The target is a NIPSNAP domain-containing protein from Candidatus Thorarchaeota.

Target sequence: MTIVMLYHTTVKPDAAEIMDEIRNGFKVLYKKYGINVLGHWKSVEQPNESYYMVQYTSEDDYQQKTQALHDDEQYLRFTSQLNEIRTDFKSTKLTPK

Starting nanobody, numbered sequentially along the chain: EVQLLESGGGEVQPGGSLRLSCAASGFIFRLYGMSWYRQAPGKQREWVSTIGFDGSTLYAESVKGRFTISRDNAKNTLYLQMSSLRAEDTAVYYCATSQDKFAFGRSEENWHYWGQGTLVTVKP

Modelled complex:
Amino acid sequence: MTIVMLYHTTVKPDAAEIMDEIRNGFKVLYKKYGINVLGHWKSVEQPNESYYMVQYTSEDDYQQKTQALHDDEQYLRFTSQLNEIRTDFKSTKLTPK
Amino acid sequence: EVQLLESGGGEVQPGGSLRLSCAASGFIFRLYGMSWYRQAPGKQREWVSTIGFDGSTLYAESVKGRFTISRDNAKNTLYLQMSSLRAEDTAVYYCATSQDKFAFGRSEENWHYWGQGTLVTVKP
Repeated sequence: MTIVMLYHTTVKPDAAEIMDEIRNGFKVLYKKYGINVLGHWKSVEQPNESYYMVQYTSEDDYQQKTQALHDDEQYLRFTSQLNEIRTDFKSTKLTPK
Repeated sequence: EVQLLESGGGEVQPGGSLRLSCAASGFIFRLYGMSWYRQAPGKQREWVSTIGFDGSTLYAESVKGRFTISRDNAKNTLYLQMSSLRAEDTAVYYCATSQDKFAFGRSEENWHYWGQGTLVTVKP
């Protein structure tokens, strides 16, 4: 029912502050589309790795909002900016236990 | 249906060059990241290079400076230009893409659709 997306991003060693600035842009977009941001965390032992979690109310909510988000020009710009500094990216879809 | 078809493999002398192609169909190519992997006989498949939807690139350390990944969105084709080839580059090369738009990185779990491979043999 509820869907949580966990995003795990690894960036170049000296890019953590730039990643934080880009993530602030994503937060504005998530708010625009009514996507609940649960938070973001950095790895204690690997400072260039971070985790970002967002929540959707259902699979249908996830699909509809994700499509709208991916068609947004600012999303494409922020994603391209992130690609300049990231070296890996994983997404994981989660449901409650 | 997503289809990926590699070509351009063959036999080459050490120090030689080859250009691999991956013809893609069944999805909106320009919105997806693409990657190259390779697998030598008896070894695990290893990451070679990734190109993002926007042309951003990543390379395995073992191929930096020798291999160049590129894409032609008008032809729905991914390329790998290989130069200064060595015996350890002998492998079957696979192209891959993700079910998720904008995928980027080296982790194999990002890539859900794979071609059938093209063999590159660098003679001893």

All structures and binding outcomes here are computed, not measured.

The first variant, D54Y/S107L, alters the binder's CDR2 and CDR3 loops. D54 hydrogen-bonds to target S80 and N83, while S107 hydrogen-bonds to target D88 and lies against K90. Predicted affinity falls sharply relative to the starting design, which remains the reference. The model cannot place the variant reliably. Lost hydrogen bonds and added bulk are plausible causes, but neither mutation can be singled out.

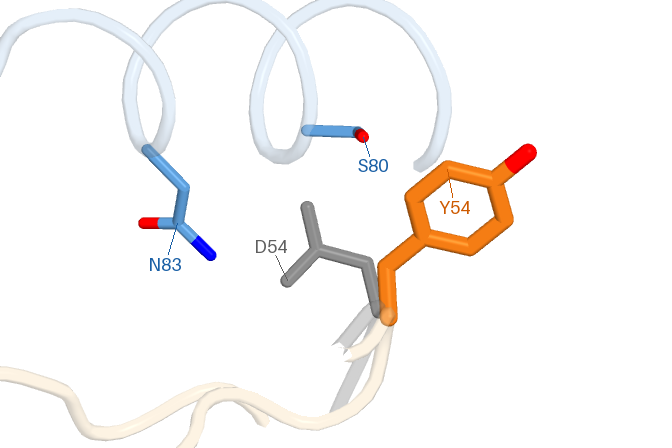
D54Y overlaid on the reference pose near target S80 and N83, with the old side chain gray, the new one orange and target residues blue. Only one of the repeated predictions is pictured each time, with dashes for its possible hydrogen bonds; the text counts only contacts that most of the models share.

F53L replaces a CDR2 ring that rests on T79 and S80 of a target helix. The mutation is predicted to make the binder bind worse and is dropped. No dependable binding geometry emerges; leucine may cover the helix less well than a flat ring does.

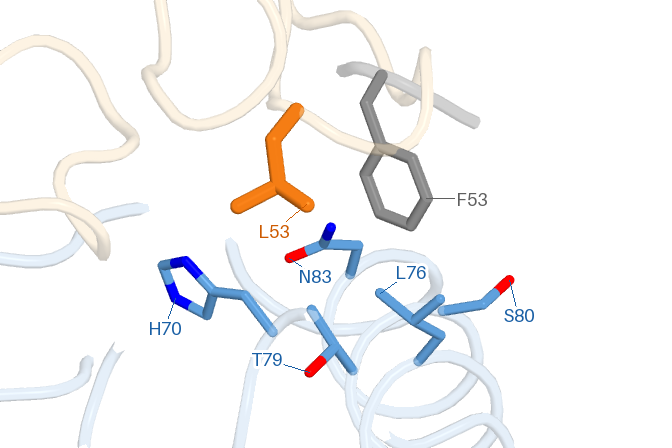
F53L beside target L76, T79 and S80.

D54R reverses the charge of the residue bonded to target S80 and N83. By the model's reckoning, this variant is a stronger binder, and it becomes the reference. R54 still touches S80 and forms a salt bridge with target E73, while binder S56 gains contact with target N83 and a hydrogen bond to E84. The long, positive side chain probably suits a site with an acidic residue within reach.

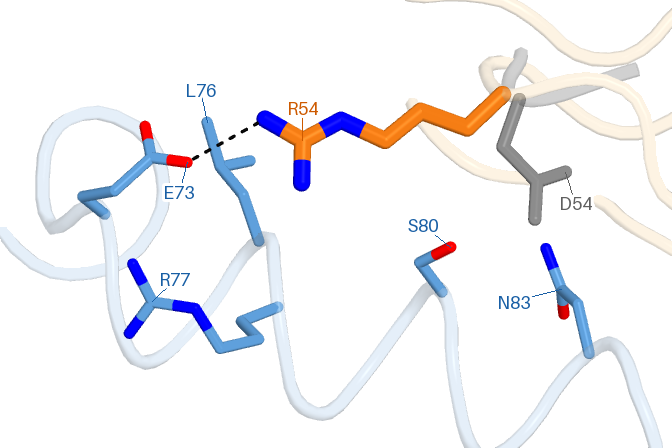
D54R with target E73, S80 and N83.

F102A removes a CDR3 ring that sits against target H70, Y75, L76 and T79, at a residue whose backbone bonds to target R86. The binder's modelled hold is much weaker, and F102 stays. The complex is poorly defined, suggesting that in this sequence context the ring helps seat the loop.

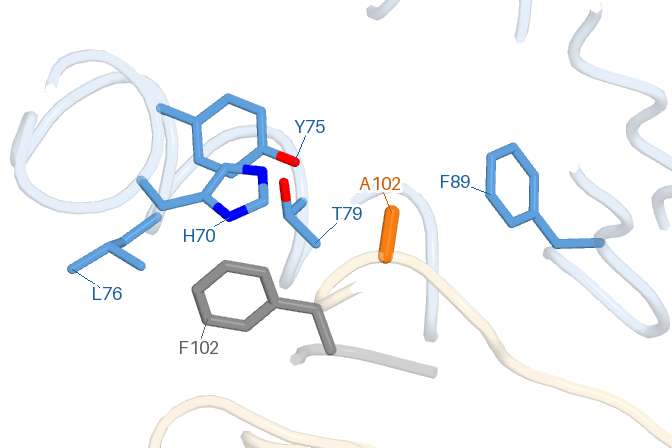
F102A among target H70, Y75, L76 and T79.

N110Y changes a CDR3 residue that hydrogen-bonds to target D88 and the backbone of F89, both on a strand. Computed affinity drops steeply, and the reference is kept. The variant has no reliable placement, but tyrosine is probably too large to stand in for a compact amide so close to the strand.

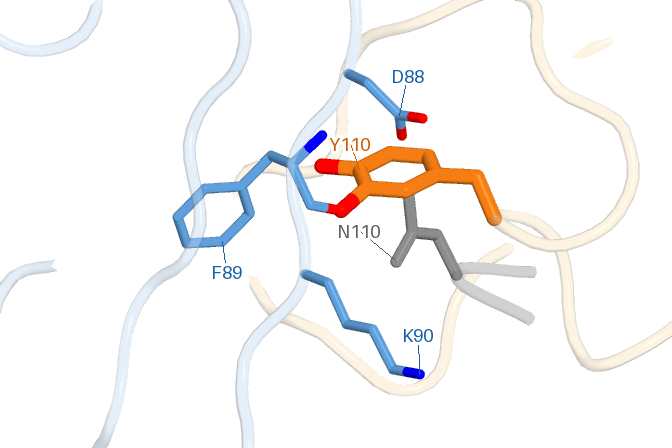
N110Y next to target D88, F89 and K90.

F53Y adds a hydroxyl to the ring that, in the current reference, contacts target L76, T79 and S80. This is expected to make binding far worse and is not retained. The model finds no convincing arrangement, perhaps because the site has neither room nor a bonding partner for the hydroxyl.

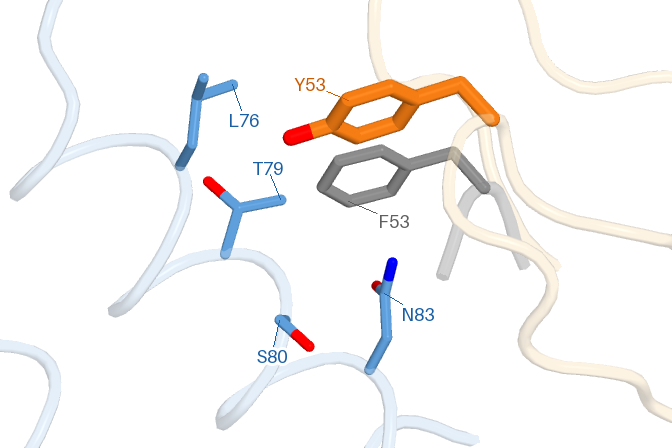
F53Y beside target L76, T79 and S80.

F102I/E109Y replaces both the ring lying on target H70, Y75, L76 and T79 and a CDR3 glutamate salt-bridged to target K90. The model rates the variant a much weaker binder, so neither mutation is kept. I102 retains target Y75, T79 and the backbone bond to R86, but trades H70 and L76 for Y7 and F89. Y109 makes no consistent contact. The lost salt bridge, the altered packing or both could be responsible.

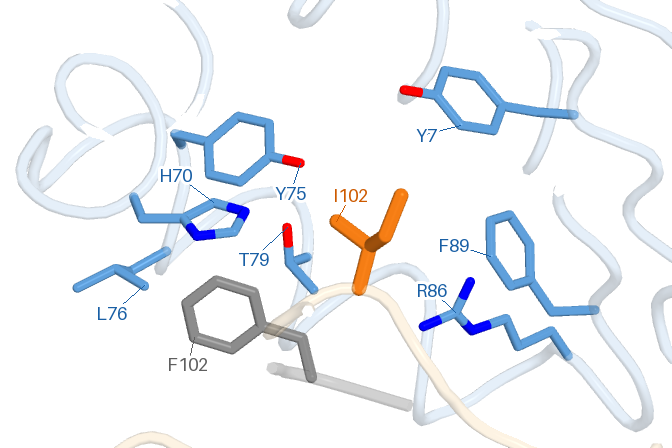
F102I with target Y7, Y75, T79 and F89.

R54L puts a hydrophobic side chain in place of the arginine that pairs with target E73 and touches S80. The predicted hold on the target is far weaker, and R54 stays. L54 lies against target L76, T79 and S80, without the salt bridge. Binder L31 and F53 gain target H70, and binder D100 bonds to target Y62. However, binder F53, S56 and F102 lose their contacts with target S80, E84 and L76, respectively. Hydrophobic packing seems a poor substitute for a charged group here.

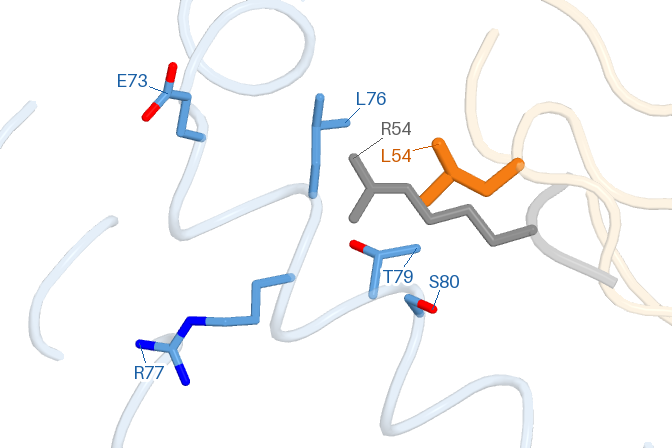
R54L near target E73, L76, T79 and S80.

F53I substitutes a branched aliphatic residue for the ring on target L76, T79 and S80. Predicted affinity falls far below that of the reference, which is retained. The binding geometry is uncertain. Together with the leucine and tyrosine variants, this suggests that the site selects for the shape of phenylalanine, beyond hydrophobic or aromatic character alone.

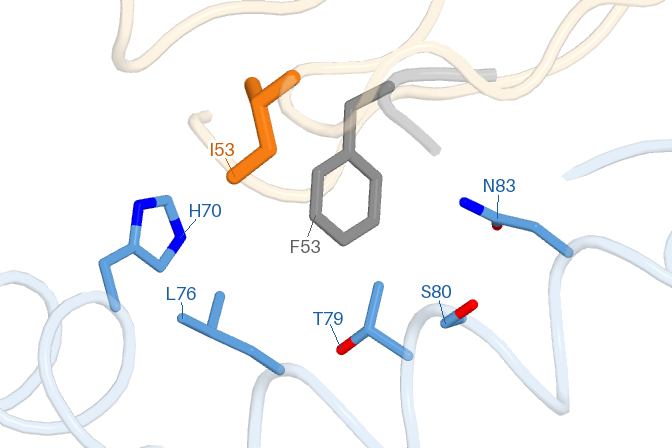
F53I beside target L76, T79 and S80.

D100Y changes a CDR3 aspartate that only grazes target S91. The mutation is predicted to improve binding and joins D54R in the reference. Y100 packs against S91, so the larger, uncharged side chain probably covers surface that aspartate leaves unused.

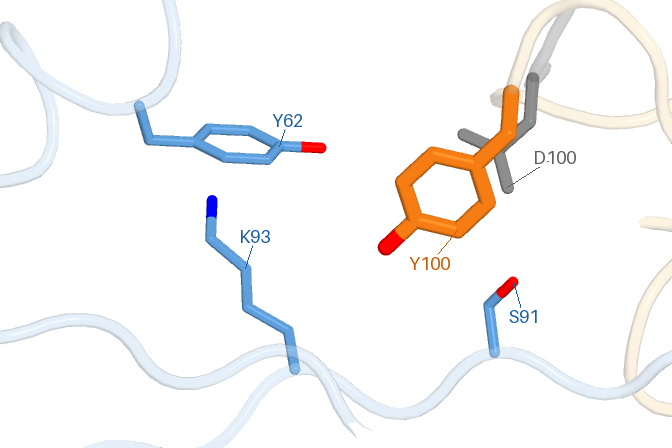
D100Y with target Y62, S91 and K93.

R54D/F102A restores aspartate in place of the arginine paired with target E73 and removes the ring from target H70, Y75, L76 and T79. In the model, this variant is the stronger binder, and the reference now carries D100Y/F102A relative to the start. D54 again bonds to target S80 and N83, while A102 only brushes L76 and T79. Hydrogen bonds from binder S56, R106 and N110 to target E84, D88 and F89, respectively, disappear. These contacts do not explain the gain. F102A was strongly disfavored earlier, so context evidently matters: Y100 may let CDR3 settle differently once the ring is gone, although no variant isolates this.

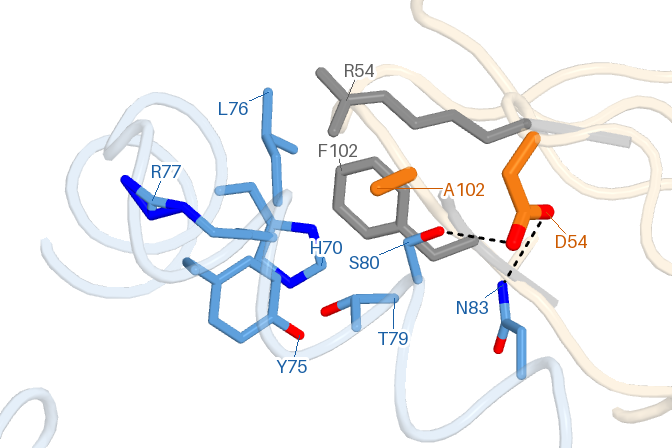
R54D/F102A with target H70, L76, T79, S80 and N83.

L58K introduces a charge at a CDR2 residue resting on target T87. The binder's computed hold is much weaker, and L58 is kept. K58 hydrogen-bonds to the backbone of target N83 instead, which apparently does not make up for the nonpolar contact with T87.

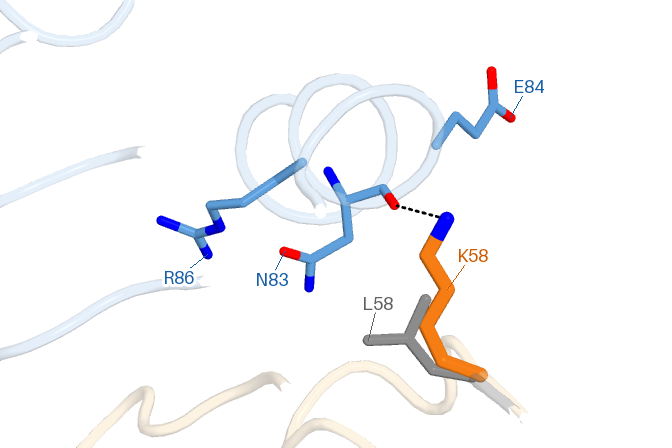
L58K near target N83, E84 and R86, with the reference binder overlaid on the variant's pose.

Y100D/K101P alters adjacent CDR3 residues. In the current reference, Y100 lies against target T66, Q67 and H70, while K101 makes a backbone hydrogen bond to H70 and a salt bridge with target D71. Modelled affinity falls sharply, and the pair is discarded. D100 bonds to target S91, P101 touches T66, and the backbone of binder L31 bonds to H70. Losing both the aromatic packing and the salt bridge likely loosens the loop from this helix, though their shares are unknown.

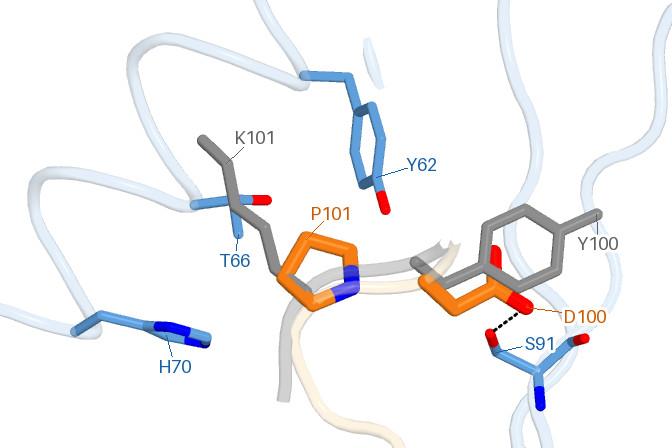
Y100D/K101P near target T66, H70 and S91, with the reference binder overlaid on the variant's pose.

K101L changes only the lysine that engages target H70 and D71. It is predicted to make the binder bind far worse, so K101 stays. No trustworthy complex results. Leucine can still form backbone hydrogen bonds, which points to the charge pair with D71 as the important loss.

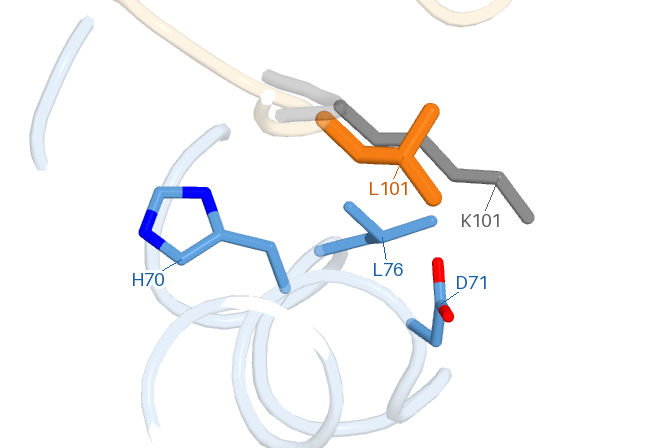
K101L overlaid on the reference pose near target H70, D71 and L76.

D54K replaces the aspartate that hydrogen-bonds to target S80 and N83. By the model's estimate the variant is a stronger binder, and it becomes the reference. K54 touches S80 but makes neither hydrogen bond, so direct contacts do not account for the improvement. As with D54R, a positive charge may suit the nearby acidic residues, although here no salt bridge appears.

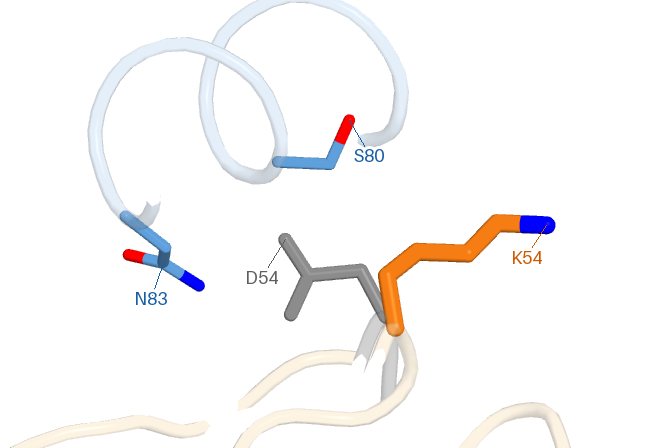
D54K beside target S80 and N83.

N110Y is tested in this new background, where N110 hydrogen-bonds to target S91. The expected hold on the target is much weaker, and the reference is unchanged. The variant cannot be positioned reliably, again consistent with a need for a small polar residue beside the strand.

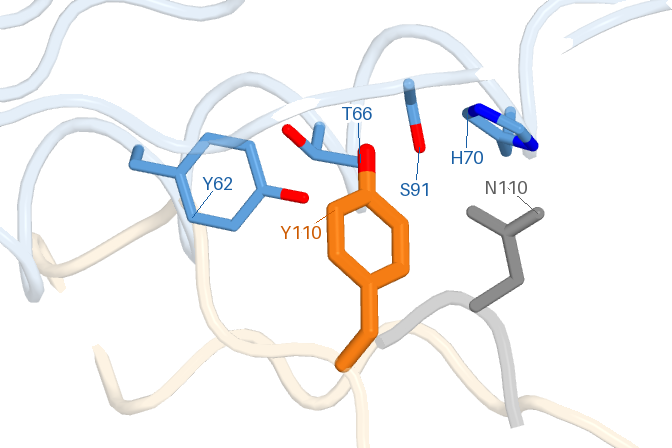
N110Y overlaid on the reference pose near target Y62, T66, H70 and S91.

L58K is also tested alongside K54, with L58 still resting on target T87. Predicted affinity drops steeply, and the mutation is not kept. The model yields no clear binding mode, but the result in both backgrounds suggests that this contact favors a nonpolar side chain.

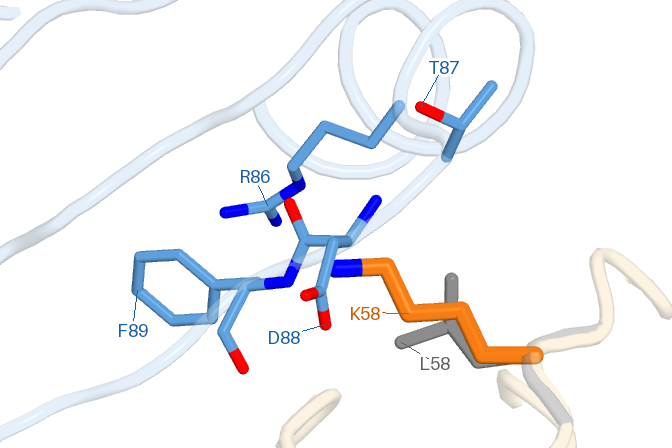
L58K overlaid on the reference pose near target R86, T87 and D88.

The best design overall is D54K/D100Y/F102A. Its interface is modelled with confidence, and it is predicted to bind far better than the start.

Final sequence: EVQLLESGGGEVQPGGSLRLSCAASGFIFRLYGMSWYRQAPGKQREWVSTIGFKGSTLYAESVKGRFTISRDNAKNTLYLQMSSLRAEDTAVYYCATSQYKAAFGRSEENWHYWGQGTLVTVKP

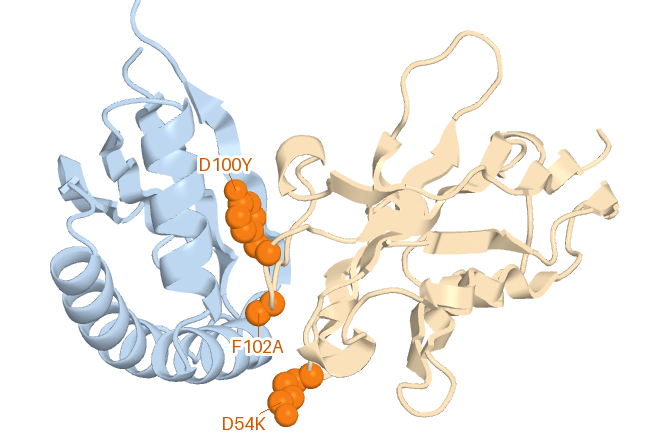
The whole final complex, with the target pale blue, the binder pale orange and side chains that differ from the start as orange spheres.

The predictions favor a binder that engages both the target's helices and its strand around T87 to S91. In CDR2, they favor phenylalanine at 53 against target L76 and S80, a long positive side chain at 54 beside S80, and leucine at 58 on T87. In CDR3, they favor tyrosine at 100, lying on target T66, Q67 and H70, lysine at 101 paired with D71, and a compact hydrogen-bonding residue at 110 facing S91.

Other modelled contacts are not tested individually. Binder S56 and F104 meet target N83, and F104 also touches R86. Binder R106 pairs with target D88 and bonds backbone to backbone with F89, while binder S107 and E109 hydrogen-bond to target S91.

The predictions disfavor leucine, isoleucine or tyrosine at binder position 53, leucine at 54 or 101, lysine at 58 and tyrosine at 110. Position 102 depends on the rest of the binder: alanine belongs to the best designs, which carry Y100, but is strongly disfavored alongside D100 and R54.